User: A lone aspartate stands out among the lysines and mostly nonpolar residues of a helical site on a YciI family protein from Pantoea. I have a 66-residue minibinder for that site.

Target: MLYAITLTYLHNQDELAHHTAGHKKWLADNIVSGNIIFAGPRVDGTGGYILANYPDDDAVKIALSEDPFILHNLVSVQTDAVIAAIAAEPFASHWAKEAVSLSIK

Starting binder: RPPRFASADEMLDYYRETMPGLRRLIDAAIEDGDEDAERYVEQIIAWLTDDDDAGRRALAVIRRRR

The predicted pose of the binder on its target:
Amino acid sequence: MLYAITLTYLHNQDELAHHTAGHKKWLADNIVSGNIIFAGPRVDGTGGYILANYPDDDAVKIALSEDPFILHNLVSVQTDAVIAAIAAEPFASHWAKEAVSLSIK
Amino acid sequence: RPPRFASADEMLDYYRETMPGLRRLIDAAIEDGDEDAERYVEQIIAWLTDDDDAGRRALAVIRRRR
């Protein structure tokens, strides 16, 4: 199942610097495991965005609980579960196998 | 900031022990000679450290251990 995850900075961006290395490790490990598809800073500077693939809500909750930004209350988290109905290649074959694929190879 | 390391071997071991996903890639690169895995490890470590040389040093350690 796909998850759209929005992180929003709560207060002190100075404390973010103390946890940036751990947050990057958490991101990298979850990307390598095939769960996070991509992540990046939001253009307006208010936080980050993560598109992820986890088997269920419990799996994504466990993974998020290990992010130092979340563990240390530096961000708020909004998580939206998304059914992949339609996708372009190569996204469909890698991340949304149940979706209708609408791209020319 | 990432920890400071006395050697590239210590650096690679640190990331292998503390990152289960990266451990699987490192082990595939060493044990199976997986060239895609070793390229990913180089890129990830360079990104984690903000240091392309750290990534290259990790790659050199992998190749020595293979």

How do the two meet?

Reply: Every structure and outcome here is computed, and none rests on a binding measurement. The aspartate, target D29, takes a backbone hydrogen bond from the start of the binder's second helix. The binder's first helix reaches target K25, its second also covers target V32, and its third lies against target K24. Each candidate is compared with the reference, meaning the best design so far, and all mutations are in the binder.

User: What does P20->A do? That proline opens helix 2 and only grazes target D29.

Reply: The candidate ranks worse, and no reliable bound arrangement emerges. So faint a contact hardly explains this; proline may help shape the turn into the helix.

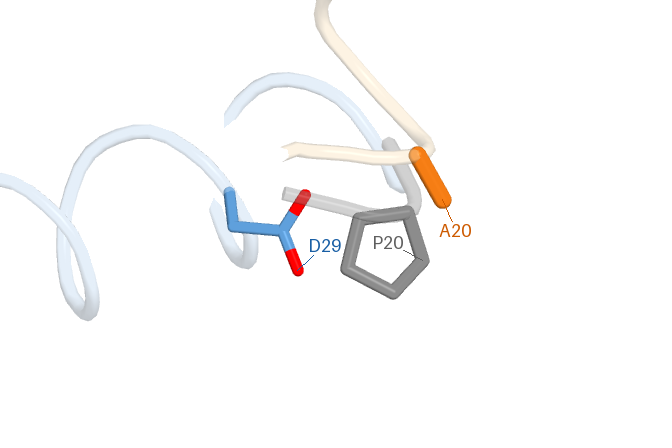
P20->A beside target D29, with the old side chain gray, the new one orange and target residues blue. In every panel, a dashed line is a polar contact in that particular model; some don't hold up in repeat predictions, and the text doesn't count them.

User: Y14, in helix 1, hydrogen-bonds to target K25. How about Y14->D?

Reply: Predicted affinity is about unchanged, so tyrosine stays. The aspartate forms a salt bridge with the same lysine, apparently trading one polar contact for another of similar worth.

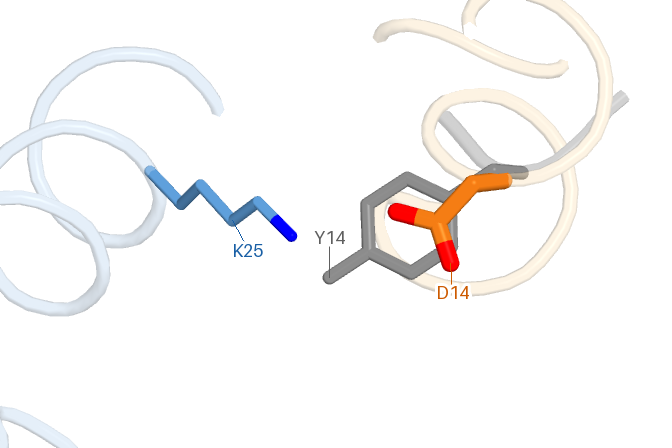
Y14->D with target K25.

User: W47, in helix 3, rests against target K24 and L27 and has a backbone hydrogen bond to that lysine. What happens with W47->E?

Reply: Predicted binding is weaker, and the binder cannot be placed with confidence. Although glutamate could in principle pair with the lysine, it probably cannot replace the ring's broad nonpolar surface.

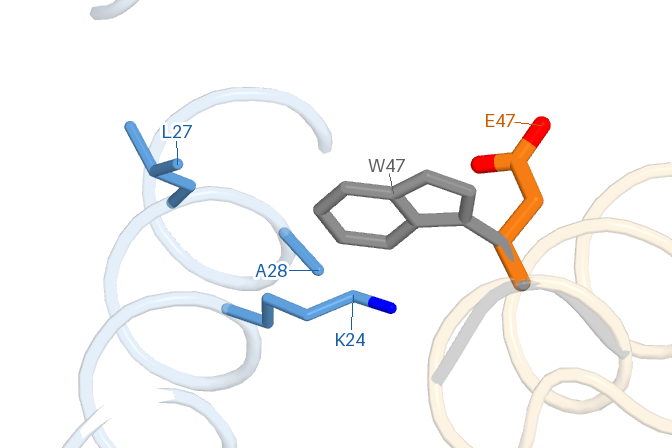
W47->E overlaid on the earlier design's pose, near target K24, L27 and A28.

User: And L22->T, in helix 2, where leucine brushes target D29 and V32?

Reply: This is a better predicted binder and becomes the reference. T22 hydrogen-bonds to target D29 through both backbone and side chain. A small hydroxyl group likely suits the carboxylate better than a hydrocarbon does.

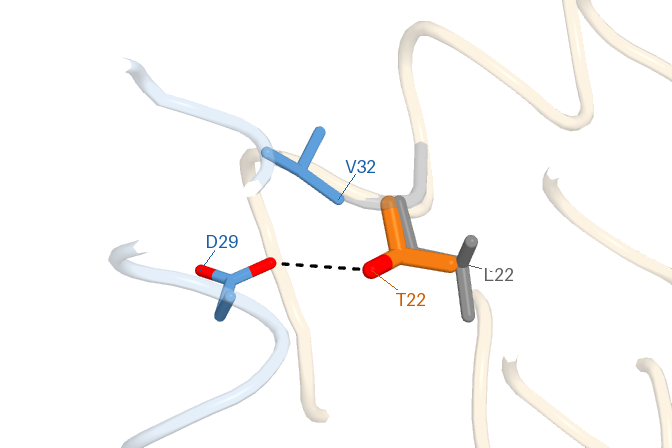
L22->T next to target D29 and V32.

User: Its neighbor G21 has just a backbone hydrogen bond to target D29. What comes of G21->N?

Reply: Predicted affinity increases greatly, and N21 is carried forward. It keeps the backbone bond, adds a side-chain bond to target D29, and lies against target D29 and S33. Binder Y40 also gains contact with target V32. The benefit may come from filling space that glycine leaves empty, and from a less flexible backbone.

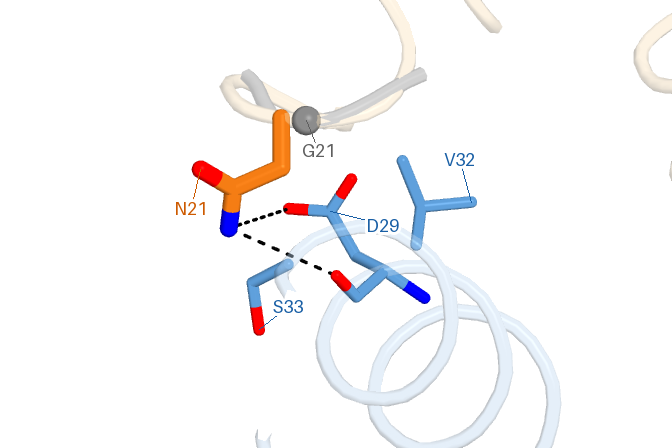
G21->N among target D29, V32 and S33.

User: Take N21->E/L25->F/L48->I. N21 has those contacts, L25 in helix 2 covers target V32, and L48 in helix 3 meets target K24 and K25.

Reply: Together they make a poorer predicted binder. E21 loses the side-chain bond and brings a negative charge near target D29. F25 still meets target V32, I48 shifts to target K25 and A28, and binder R1 gains a backbone bond with target H18. Charge repulsion or altered packing could be responsible, but the three mutations cannot be separated here.

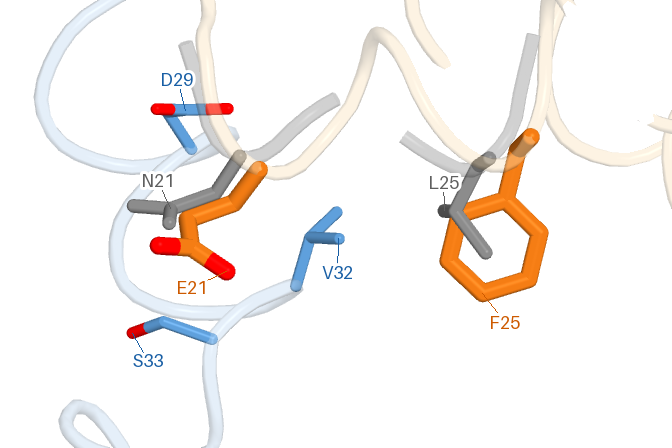
N21->E/L25->F with target D29, V32 and S33.

User: M19, in the loop between the first two helices, spans target K25, A28 and D29. How does M19->L fare?

Reply: It ranks far worse. Leucine retains target K25 and D29 but misses target A28, which binder L48 now touches. Methionine's slender, flexible chain seems to fit where a branched one does not.

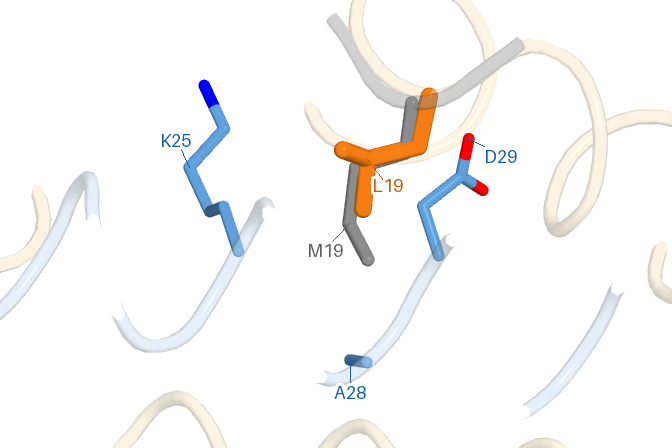
M19->L against target K25, A28 and D29.

User: What about A37->D/Y40->L/W47->Y, all in helix 3? A37 has no lasting target contact, Y40 touches target V32, and W47 now covers target K24, L27 and A28.

Reply: Predicted binding is stronger, and all three enter the reference. Y47 keeps the backbone bond to target K24 and lies against target K24 and A28, while neither D37 nor L40 holds a steady contact. The contacts do not explain the gain, and no single mutation can take the credit.

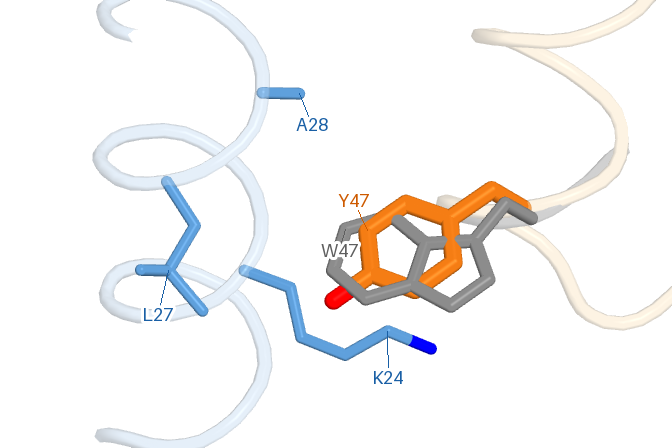
W47->Y alongside target K24, L27 and A28.

User: What does L48->A do to the leucine lying across target K24 and K25?

Reply: Predicted affinity decreases sharply. Alanine reaches only target K25, and new contacts from binder R1 to target H18 and binder P2 to target A21 do not compensate. Lysines have long hydrocarbon stems, which leucine probably covers much better.

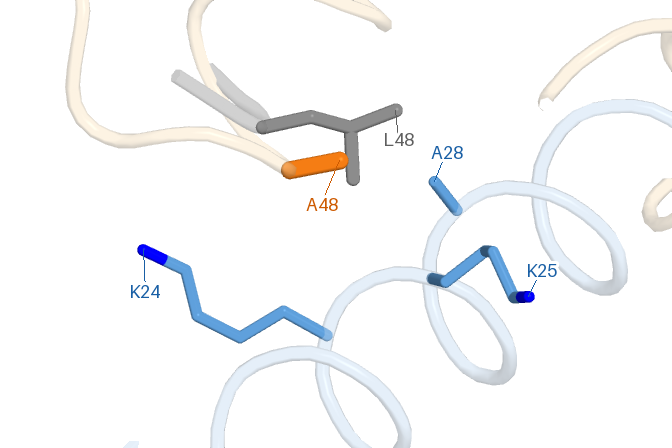
L48->A near target K24, K25 and A28.

User: And L25->G, at the leucine that sits on target V32?

Reply: That candidate is predicted to bind far more weakly, with no dependable pose. Glycine removes the nonpolar partner of the valine and may also loosen helix 2.

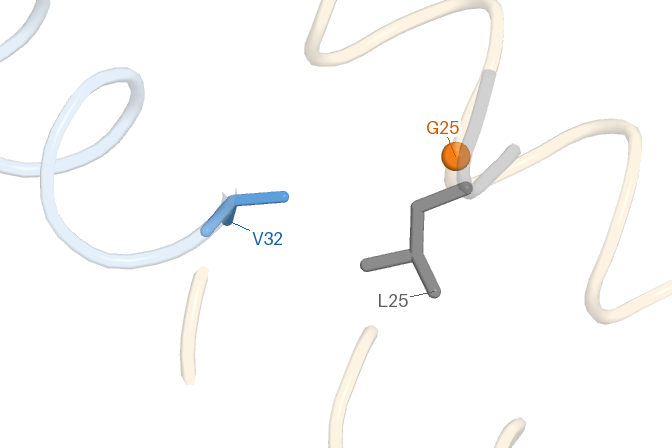
L25->G superimposed on the earlier design's pose, with target V32.

User: Consider R1->P/P20->A/N21->M. The terminal R1 skims target A17 and A21, P20 skims target D29, and N21 bonds twice to that aspartate while touching target V32 and S33.

Reply: It is a much poorer predicted binder. P1 remains marginal and A20 gains a backbone bond to target D29. M21 keeps the packing and backbone bond but lacks the side-chain bond, and binder Y47 loses target A28. A disturbed start to helix 2 is plausible, though no one mutation is isolated.

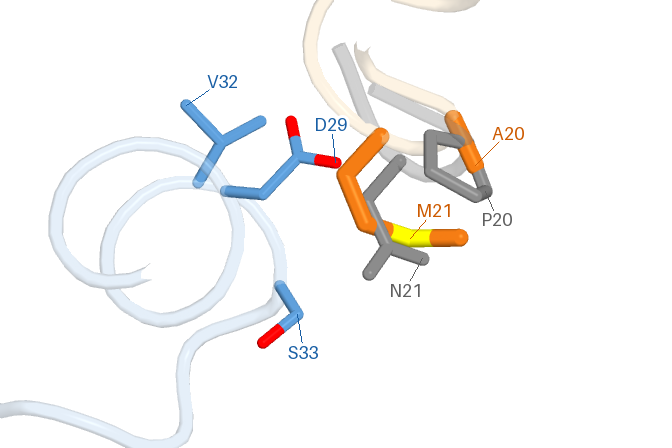
P20->A/N21->M beside target D29, V32 and S33.

User: How does L25->F do alone, replacing the leucine against target V32?

Reply: Predicted binding is much weaker. Phenylalanine still touches the valine, so the contacts offer no explanation. Its rigid ring may be too bulky for the space.

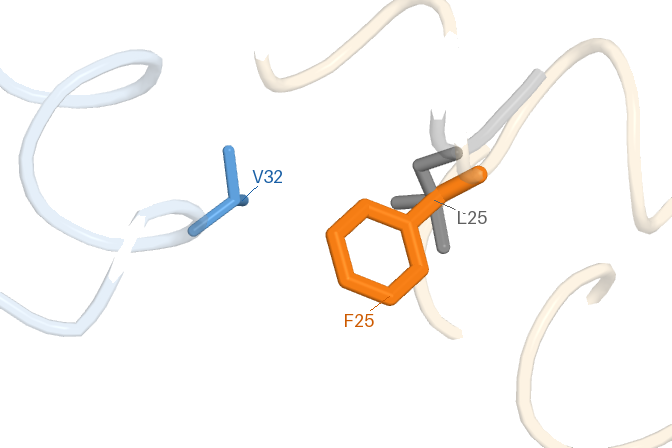
L25->F facing target V32.

User: What of Y14->Q/P20->R/N21->R? Y14 bonds to target K25, P20 lies at the edge of target D29, and N21 engages target D29, V32 and S33.

Reply: The combination ranks far worse and yields no trustworthy complex. Arginines might look complementary to the aspartate, but two long side chains could crowd this turn. The loss of proline or tyrosine could also contribute.

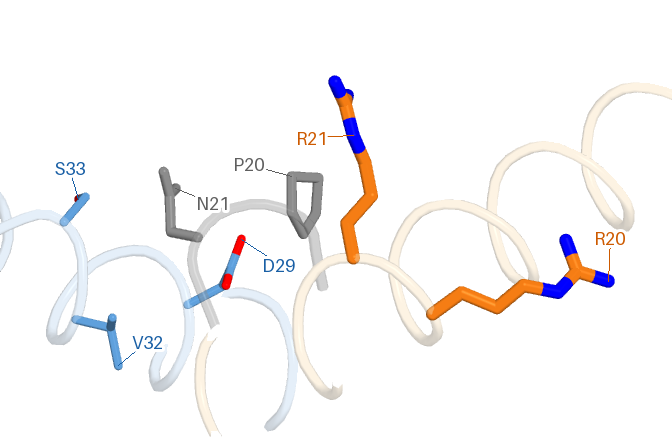
P20->R/N21->R laid over the earlier design's pose, near target D29, V32 and S33.

User: Suppose the leucine on target V32 changes by L25->I.

Reply: The two designs rank about equally, and the reference keeps leucine. I25 holds the valine contact, binder L40 joins it, and binder N21 gains a bond to the backbone of target D29. An aliphatic chain of leucine's size appears to be what fits.

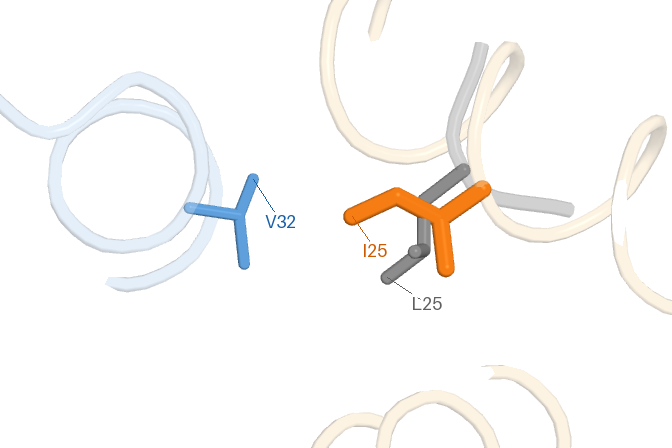
L25->I with target V32.

User: N21 bonds to target D29 by backbone and side chain and touches target V32 and S33. What follows from N21->S?

Reply: Predicted affinity stays about level, so N21 remains. Serine keeps the backbone bond and the contacts with target V32 and S33, without the side-chain bond. That bond therefore looks dispensable, and asparagine's advantage over glycine may owe more to compact packing or backbone shape.

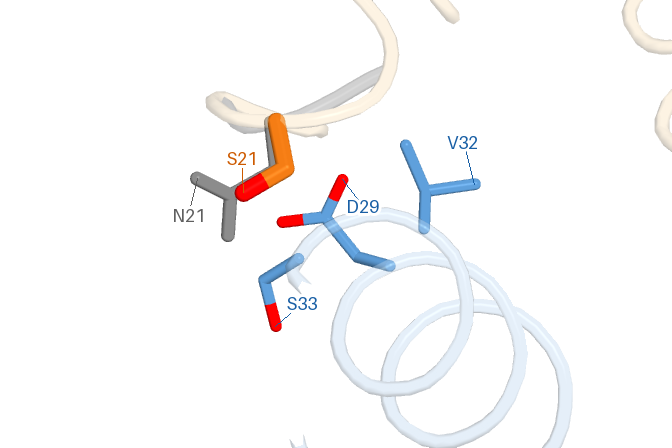
N21->S among target D29, V32 and S33.

User: How about M19->Y, at the loop methionine that lies over target K25, A28 and D29?

Reply: There is a large decrease in predicted affinity, and the binder's placement becomes uncertain. Taken with the leucine candidate, this suggests a narrow space that accommodates neither a branch nor a ring well.

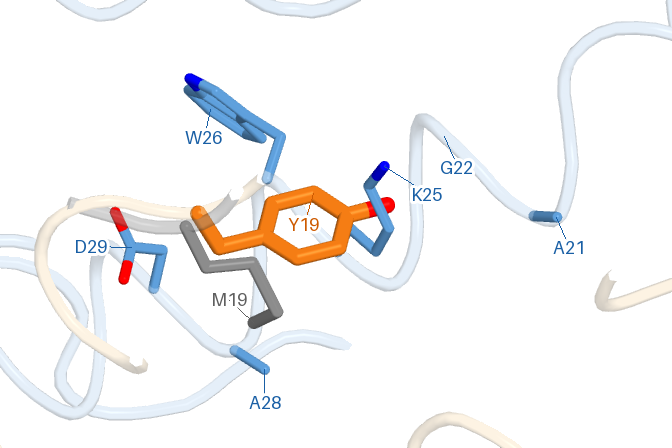
M19->Y overlaid on the earlier design's pose, with target residues including K25, W26, A28 and D29.

User: What happens with L25->S/I44->T/D50->E? L25 and helix 3's I44 both press on target V32, and D50, in a loop, forms a salt bridge with target K24.

Reply: This candidate is predicted to bind much more weakly. E50 preserves the salt bridge, but S25 and T44 only graze the valine. Binder L40 gains contact with that valine, and binder N21 a bond to the backbone of target D29. Thinner nonpolar cover around target V32 is the likeliest cause, although the mutations come as a group.

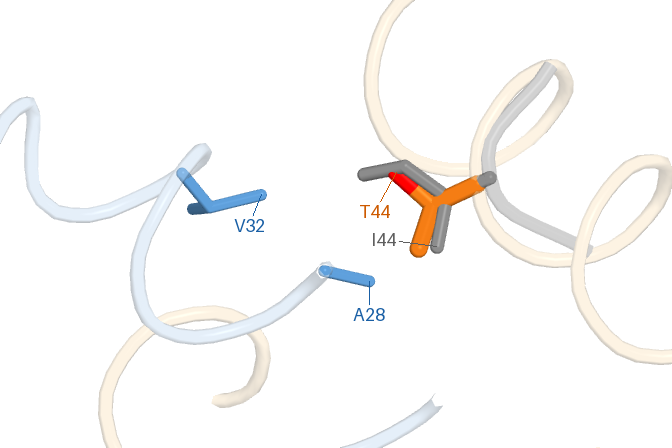
I44->T near target A28 and V32.

User: And R1->E/Y15->D/P20->L? R1 lightly touches target A17 and A21, Y15 in helix 1 leans on target K25, and P20 brushes target D29.

Reply: It ranks far worse, with no convincing bound arrangement. Losing the ring against the lysine or the proline at the turn could each matter, but their shares are unknown.

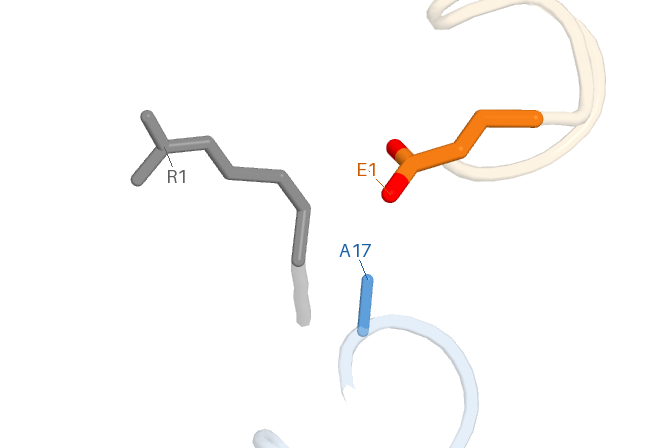
R1->E superimposed on the earlier design's pose, by target A17.

User: What does R1->K do, given arginine's faint contact with target A17 and A21?

Reply: Predicted binding is essentially the same, and R1 is retained. Lysine skims the same two alanines, which suggests that this side chain contributes little to the interface.

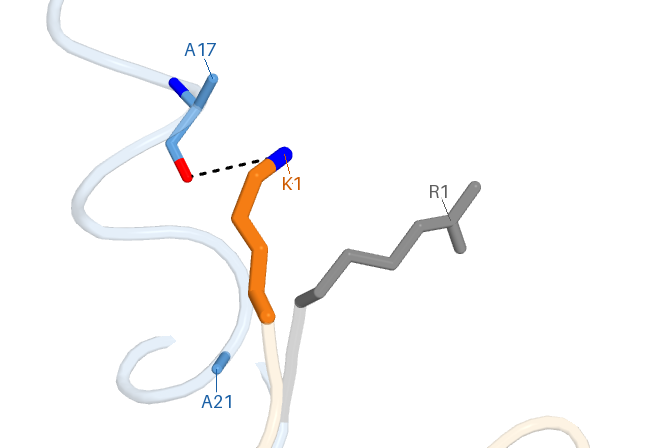
R1->K beside target A17 and A21.

User: Which design comes out best, and what does this target want from a binder?

Reply: The best carries G21->N/L22->T/A37->D/Y40->L/W47->Y. It ranks far better than the start, and its interface is predicted with confidence.

Its sequence is: RPPRFASADEMLDYYRETMPNTRRLIDAAIEDGDEDDERLVEQIIAYLTDDDDAGRRALAVIRRRR

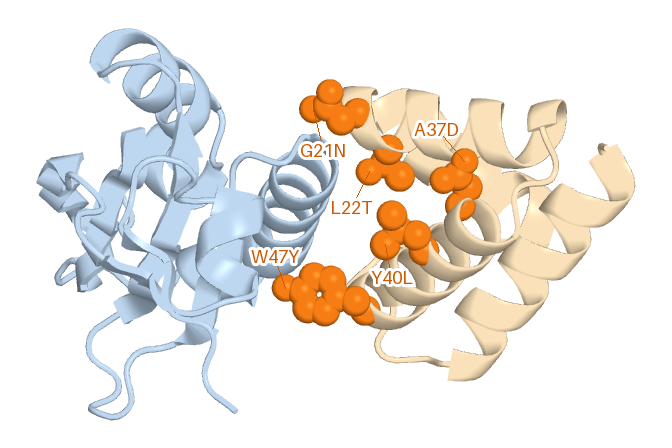
The whole final complex, with the target pale blue, the binder pale orange and side chains that differ from the start as orange spheres.

The predictions favor compact polar residues where the binder's second helix meets target D29: asparagine or serine at binder position 21 and threonine at 22, preceded by proline at 20. Just before them, they favor methionine at 19, stretched across target K25, A28 and D29.

Around target V32, they favor medium-sized aliphatic side chains, with leucine or isoleucine at binder position 25 and I44 alongside, though the latter changes only in a group. The target's two lysines receive both nonpolar cover and polar partners. Binder Y15, L48 and an aromatic residue at 47 lie against them, while binder Y14 and T18 hydrogen-bond to target K25 and binder D50 pairs with target K24.

The predictions disfavor leucine or tyrosine at binder position 19, alanine at 20, glycine or phenylalanine at 25, glutamate at 47 and alanine at 48. Long side chains at 21 appear only in poorer combinations, so they are suspect without being singled out. Adding a complementary charge brings no predicted gain in these candidates; close fit appears to count for more.